# Minibinder variants against LptE

The target is the LPS-assembly lipoprotein LptE from Pectobacterium atrosepticum.

Target sequence: CGFHLRGTTQVPAQLQTLVLDSSDPYGPLTRAVREQLRLSDVKIVDDATRQDIPSLRVLSSSETRDTVSIFQDGKTAEYQMVLTLQAQVLMPGEDIYPLSVTVFRTFFDNPLAALAKDAEQDIVRQEMREQAAQQLVRKLLTINGSQEVKNRLQSTDSPTAAKRS

Starting binder sequence: SPRRRIFPNEDLRKAIRYARESIRYLRRIKGGDRRARERFMRAFERLVNLMALYSEEARELFNILFRILRNMKRFSPDDAIRLLRRFLRLLR

All structures and binding effects described here are computed, and none is measured.

## The Phe104 strand and the region around Lys139

Variant 1 gives the binder isoleucine in place of Asn49 and methionine in place of Pro77. Asn49, in helix 3, hydrogen-bonds to the backbone of target Phe104, and Pro77, in helix 5, rests on target Phe71. Predicted affinity falls, so the starting design remains the reference, the best design so far. The model finds no reliable bound position. An isoleucine side chain cannot replace the hydrogen bond, which may contribute, but its effect is not separated from the methionine's.

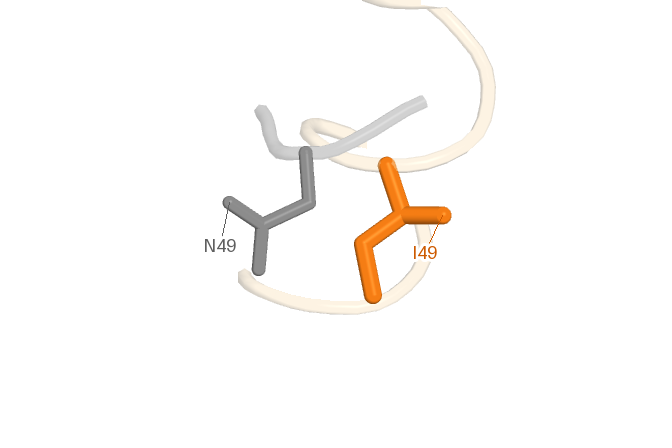
Isoleucine (orange) in place of Asn49 (gray), with the old binder overlaid on the new pose and no target residue (blue elsewhere) near enough to draw. Dashes in these pictures mark polar contacts in a single prediction; the discussion ignores those that don't recur across predictions.

Variant 2 has arginine in place of Glu38, methionine in place of Glu56, proline in place of Arg59 and valine in place of Leu69. On the target, Glu38 touches Phe108, Glu56 bonds to the Ser100 backbone and pairs with Lys139, and Leu69 lies against Gln80 and Phe104; Arg59 has no regular partner. Predicted binding is about unchanged, and the reference stays. Met56 trades its polar bonds for contact with target Leu99, while Val69 adds a backbone hydrogen bond to target Gln80. Gains and losses may cancel.

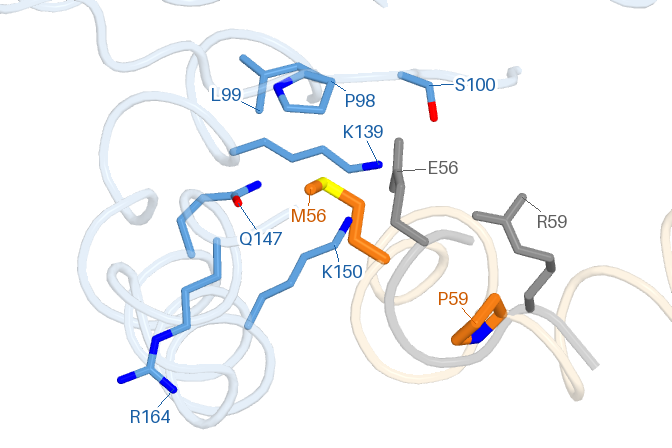
Methionine in place of Glu56 and proline in place of Arg59, with target Leu99, Ser100 and Lys139.

Variant 3 carries arginine in place of Glu38, phenylalanine in place of Val48 and tyrosine in place of Arg74. The old residues meet target Phe108, Phe104 and Gln72, respectively. Predicted binding is reduced, and the substitutions are dropped. The binder's placement is uncertain, though an aromatic ring at position 48 could plausibly crowd target Phe104 where a small valine fits.

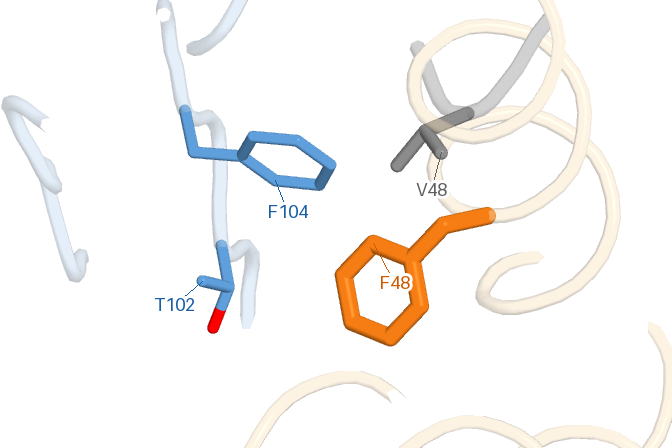
Phenylalanine in place of Val48, with target Thr102 and Phe104.

Variant 4 puts methionine in place of Arg5 and aspartate in place of Glu56. Arg5, in helix 1, makes no lasting contact, while Glu56, in helix 3, holds target Ser100 and Lys139. Predicted affinity rises, and this becomes the reference. The shorter Asp56 keeps the salt bridge to Lys139 and hydrogen-bonds to Ser100. Met5 settles against target Arg152 and Leu153, and binder Ile6 also reaches Leu153. Either the added hydrophobic contact or the less flexible acid could explain the gain.

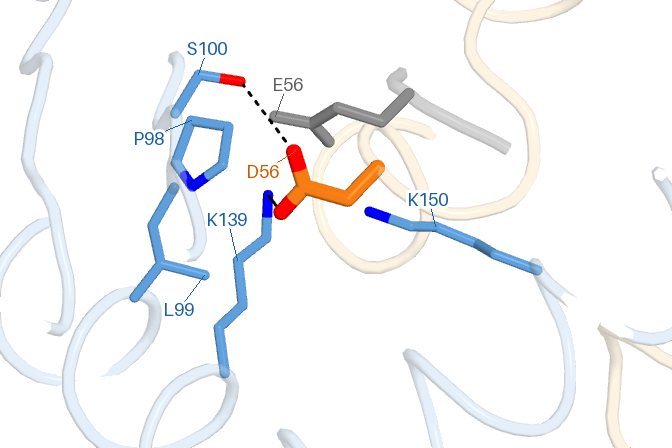
Aspartate in place of Glu56, with target Ser100 and Lys139.

Variant 5 has arginine in place of Glu38, which touches target Phe108, and methionine in place of Asp56, which bonds to target Ser100 and Lys139. Predicted affinity falls sharply, and the reference stands. No dependable complex emerges. Losing the negative charge beside Lys139 is a likely cause, although variant 2 tolerates both new residues, so the surrounding sequence seems to matter.

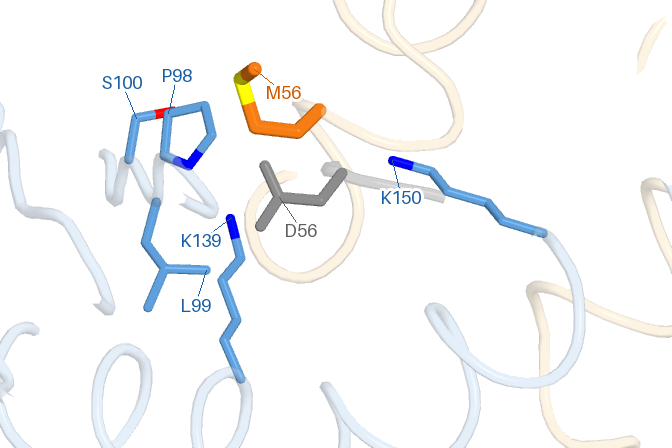
Methionine in place of Asp56, with target Leu99, Ser100 and Lys139.

## Helix 4 and its neighbours on the target strands

Variant 6 places valine in place of Ile6 and phenylalanine in place of Lys73. Ile6 leans on target Leu153, and Lys73, in helix 4, only grazes target Thr67, Ser69 and Gln72. Predicted binding is reduced, and neither substitution is kept. The modelled complex is too uncertain to show why. Valine offers less hydrophobic surface, and phenylalanine may be poorly suited to those polar neighbours.

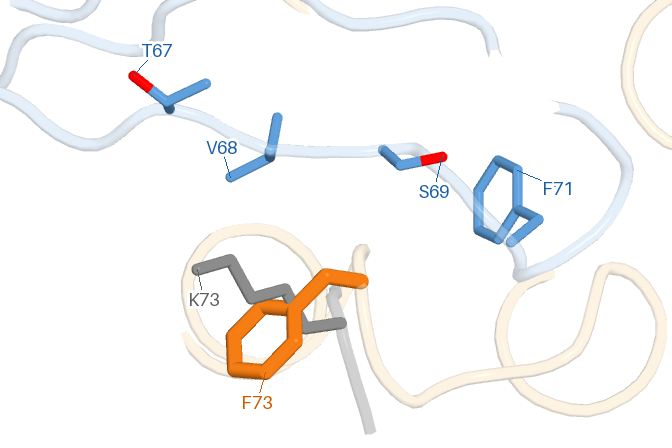
Phenylalanine in place of Lys73, with target Thr67, Val68, Ser69 and Phe71.

Variant 7 combines arginine in place of Glu38, methionine in place of Phe66 and valine in place of Leu69. Glu38 touches target Phe108. In helix 4, Phe66 contacts target Val82, and Leu69 contacts target Gln80, Val82 and Phe104. Predicted binding is greatly improved, and all three substitutions enter the reference. Arg38 stays on Phe108, Met66 lies against target Thr102, and Val69 retains Phe104 and a backbone hydrogen bond to Gln80. Binder Asn49 now also presses against Phe104. Less bulky side chains may let helix 4 sit better on the strands, but no substitution can be credited individually.

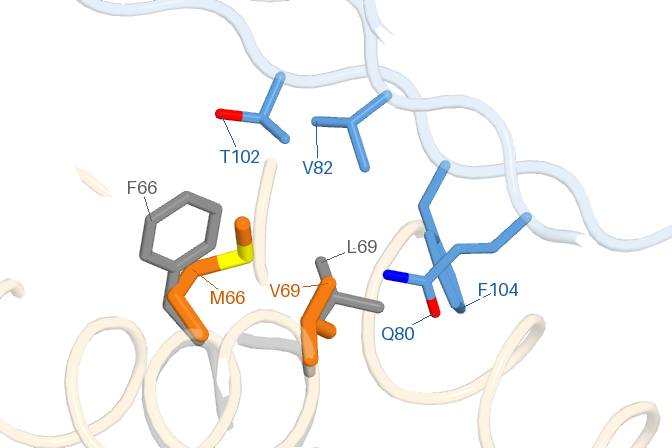
Valine in place of Leu69 and methionine in place of Phe66, with target Gln80, Val82, Thr102 and Phe104.

Variant 8 alters helix 3 with tryptophan in place of Val48, leucine in place of Ala52 and tyrosine in place of Asp56. Val48 touches target Phe104, Ala52 meets target Thr102 and Lys139, and Asp56 bonds to target Ser100 and Lys139. Predicted affinity falls steeply, leaving the reference as it is. The binder has no well-defined docking position. All three side chains grow and an acid disappears, so crowding and a lost salt bridge are both plausible.

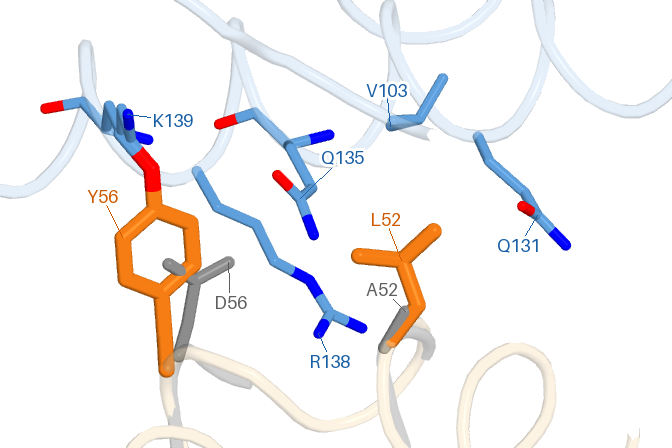
Tyrosine in place of Asp56 and leucine in place of Ala52, with the old binder overlaid on the new pose, near target Gln135, Arg138 and Lys139.

## The periphery of the interface

Variant 9 has tyrosine in place of Arg3, aspartate in place of Asn9, glutamate in place of Asp79 and aspartate in place of Arg92. These sit in helices 1, 2 and 5 and at the C-terminus, all without sustained target contact. Predicted affinity rises slightly, and the variant becomes the reference. The new residues also lack steady partners, and binder Met5 loses target Arg152, so the contacts do not explain the gain.

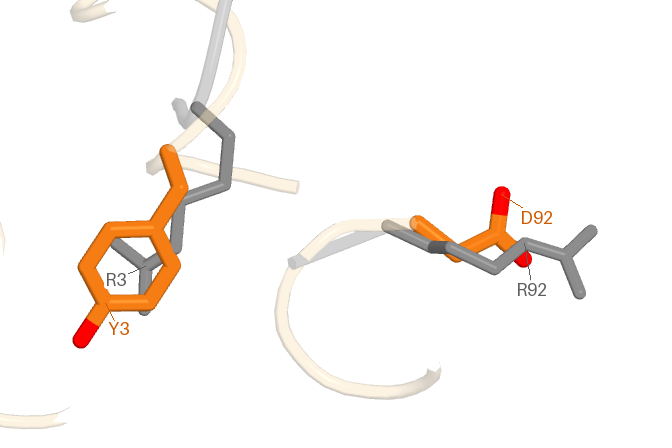
Tyrosine in place of Arg3 and aspartate in place of Arg92, with no target residue near enough to draw.

## Along helix 3

Variant 10 puts glycine in place of Ala52 and asparagine in place of Leu53. Ala52 touches target Thr102 and bonds through its backbone to target Lys139, while Leu53 lies along target Gln135 and Arg138. Predicted binding is greatly reduced, and the pair is discarded. Gly52 keeps the backbone bond but loses Thr102, and Asn53 holds Arg138 but loses Gln135. Reduced nonpolar packing is a likely cause, and glycine may also destabilize the helix.

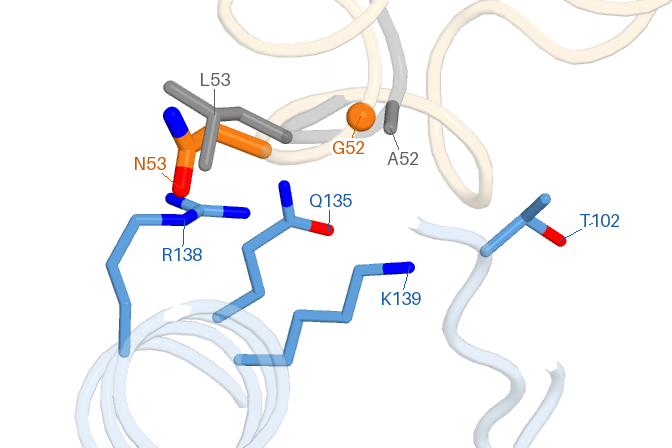
Asparagine in place of Leu53 and glycine in place of Ala52, with target Thr102, Gln135, Arg138 and Lys139.

Variant 11 carries glutamine in place of Asp56, isoleucine in place of Met66 and valine in place of Pro77. Asp56 engages target Leu99, Ser100 and Lys139, Met66 touches target Thr102, and Pro77 touches target Phe71. There is a large fall in predicted affinity, and the reference holds. Gln56 hydrogen-bonds to the target backbone at Pro98 and Ser100 but forms no salt bridge. Ile66 has no stable contact, Val77 meets target Phe71 and Gln72, and binder Met5 and Ile6 leave target Leu153. The cost may be spread across these losses.

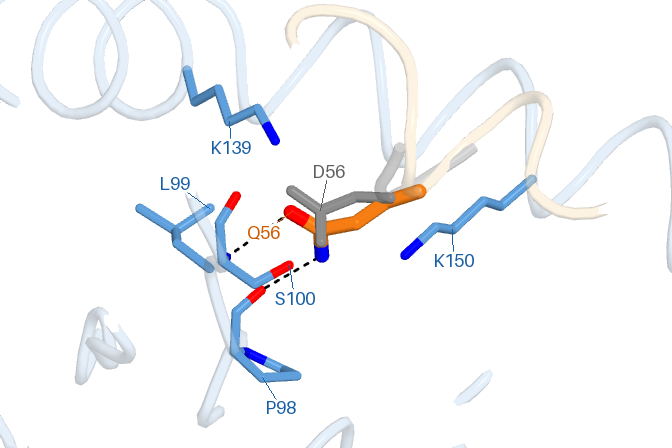
Glutamine in place of Asp56, with target Pro98, Ser100 and Lys139.

Variant 12 has valine in place of Arg37, phenylalanine in place of Arg38, asparagine in place of Asp56 and glutamate in place of Lys73. Arg37 contacts target Ile70 and pairs with target Asp73 and Glu78, and Arg38 touches target Phe108. Asp56 engages target Leu99, Ser100 and Lys139, while Lys73 skims the target near Thr67. Predicted binding is essentially unchanged, and nothing is carried forward. On the target, Val37 covers Ile70 and Phe71, Phe38 keeps Phe108, and Glu73 bonds to Thr67 and Gln72 but approaches the like-charged Asp66. Asn56 hydrogen-bonds to target Lys139 and the Pro98 backbone. A short, neutral polar residue may therefore serve at 56, unless the other substitutions mask a cost.

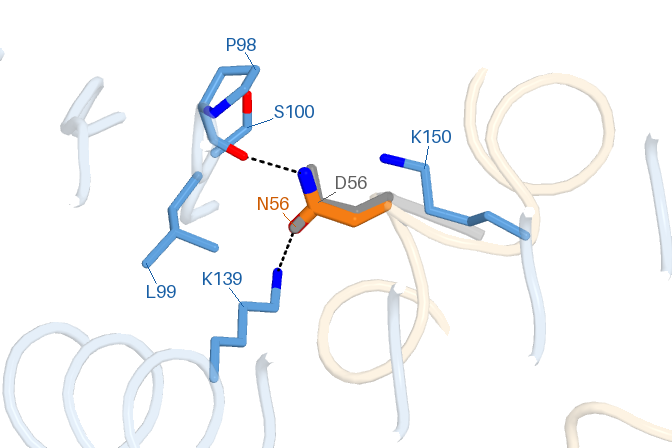
Asparagine in place of Asp56, with target Pro98, Ser100 and Lys139.

Variant 13 puts methionine in place of Phe44 and glutamine in place of Glu45. Both old residues touch target Phe104, and Glu45 also forms a salt bridge with target Arg105 and hydrogen-bonds to target Thr106. Predicted affinity stays about level, so the reference is retained. Met44 only brushes Phe104, while Gln45 preserves the packing and hydrogen bonds without the salt bridge. This suggests that shape and hydrogen bonding matter more than charge at 45.

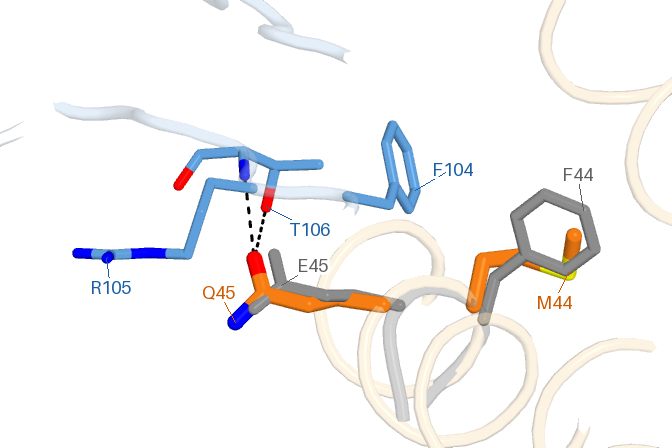
Glutamine in place of Glu45 and methionine in place of Phe44, with target Phe104, Arg105 and Thr106.

Variant 14 combines tyrosine in place of Pro2, aspartate in place of both Ala52 and Ser55, and methionine in place of Asp56. Pro2 scarcely reaches target Leu153, and the other three all bond to target Lys139. Predicted binding is much reduced, and the variant is set aside. Tyr2 hydrogen-bonds to target Asn151, and both new aspartates form salt bridges with Lys139. However, Met56 makes only glancing contact, binder Met5 and Ile6 lose Leu153, and binder Glu45 loses its bond to the target Thr106 backbone. New charge pairs apparently do not make up for the disturbed fit.

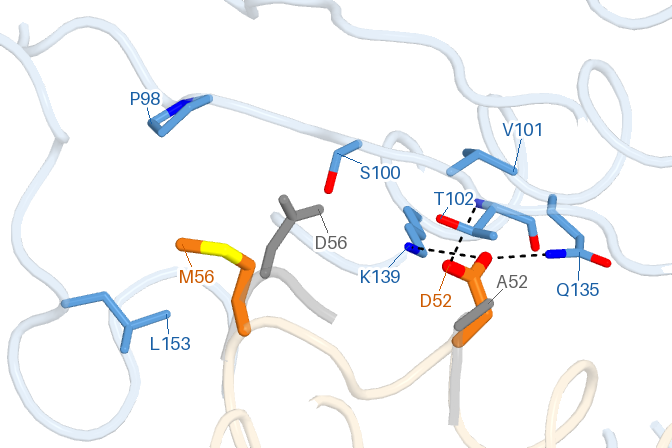
Aspartate in place of Ala52 and methionine in place of Asp56, with target Ser100, Thr102, Gln135 and Lys139.

Variant 15 has glycine in place of Ala52, methionine in place of Asp56, proline in place of Arg59 and methionine in place of Val69. Their target partners include Thr102 for Ala52, Lys139 for Asp56, Ser100 for Arg59, and Gln80 and Phe104 for Val69. Predicted affinity falls far below that of the reference, which stays. Gly52 hardly meets the strand, Met56 rests on target Pro98 and Ser100 without polar bonds, Pro59 loses its contact, and Met69 keeps its partners but not the backbone bond. The loss of polar bonds around Ser100 and Lys139 probably contributes.

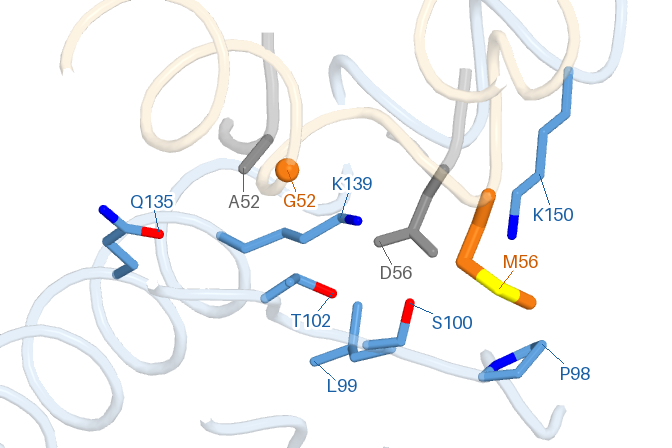
Methionine in place of Asp56 and glycine in place of Ala52, with target Pro98, Ser100, Thr102 and Lys139.

Variant 16 carries tryptophan in place of Glu45 and valine in place of Ser76. Glu45 engages target Phe104, Arg105 and Thr106, whereas Ser76, in a loop, has only marginal contact with target Phe71. Predicted binding is strongly reduced, and neither is adopted. No trustworthy bound arrangement is found. Tryptophan is the likelier cause, since its bulky ring cannot mimic the hydrogen bonding that glutamate and glutamine share, but it is not tested alone.

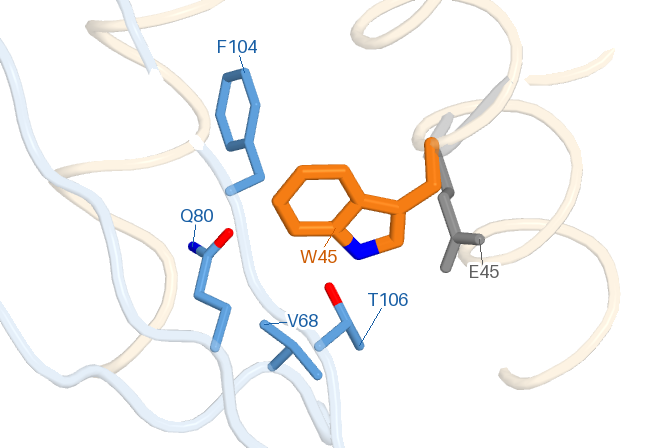
Tryptophan in place of Glu45, with the old binder overlaid on the new pose, near target Val68, Gln80, Phe104 and Thr106.

Variant 17 puts tryptophan in place of Met5, methionine in place of Asn49 and glutamine in place of Ala52. Met5 touches target Leu153, Asn49 bonds to the target Phe104 backbone, and Ala52 sits against target Thr102. Predicted affinity falls by a wide margin, and the reference is kept. Trp5 finds no lasting partner, and Met49 leaves Phe104 for target Val103, Gln131 and Gln135. Gln52 bonds to the Thr102 backbone, but binder Asp56 loses target Leu99 and its bond to the Ser100 backbone. Together with variant 1, this suggests that the hydrogen bond from Asn49 is worth keeping.

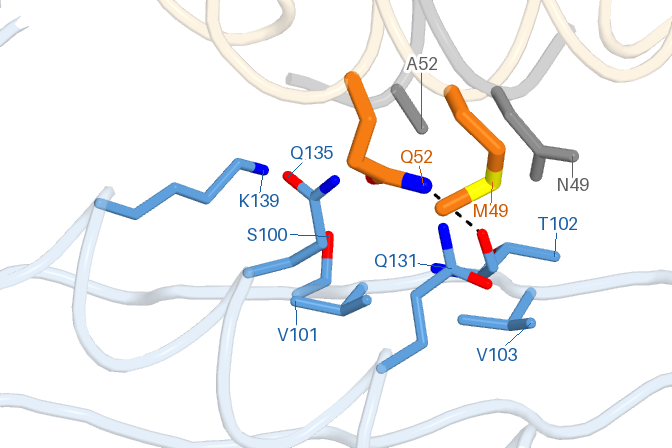
Methionine in place of Asn49 and glutamine in place of Ala52, with target Thr102, Val103, Gln131 and Gln135.

## The whole interface

The best design is variant 9, which also carries the substitutions of variants 4 and 7. Its predicted binding is greatly improved over the start, and its interface is modelled with confidence.

Final binder sequence: SPYRMIFPDEDLRKAIRYARESIRYLRRIKGGDRRARRRFMRAFERLVNLMALYSDEARELFNILMRIVRNMKRFSPDEAIRLLRRFLRLLD

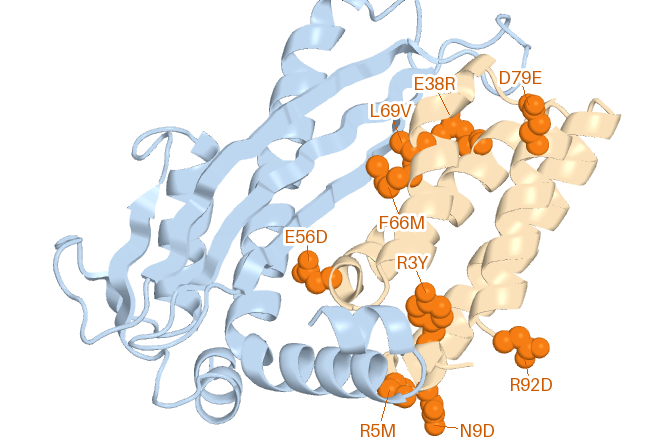
The final complex, with the target pale blue, the binder pale orange and the side chains that differ from the start as orange spheres.

The predictions favor a binder whose helix 3 hydrogen-bonds along the target strand from Ser100 to Thr106. That means glutamate or glutamine at binder position 45, asparagine at 49, and a short polar residue at 56, with aspartate supplying a salt bridge to target Lys139. Between these, they favor a small alanine at 52 and a nonpolar leucine at 53.

Hydrophobic contacts surround this core. Binder Val48 and Val69 meet target Phe104, Met66 meets target Thr102, and Met5 and Ile6 meet target Leu153. Binder Leu26, Phe40, Met72, Phe75, Pro77 and Ala80 gather around target Phe71, though of these only Pro77 is varied.

The predictions disfavor large aromatics at 45 or 48, nonpolar residues at 49, either glycine or larger side chains at 52, and, in most settings, long or bulky replacements for Asp56. Every variant changes several residues at once, so each of these preferences is an inference from combinations.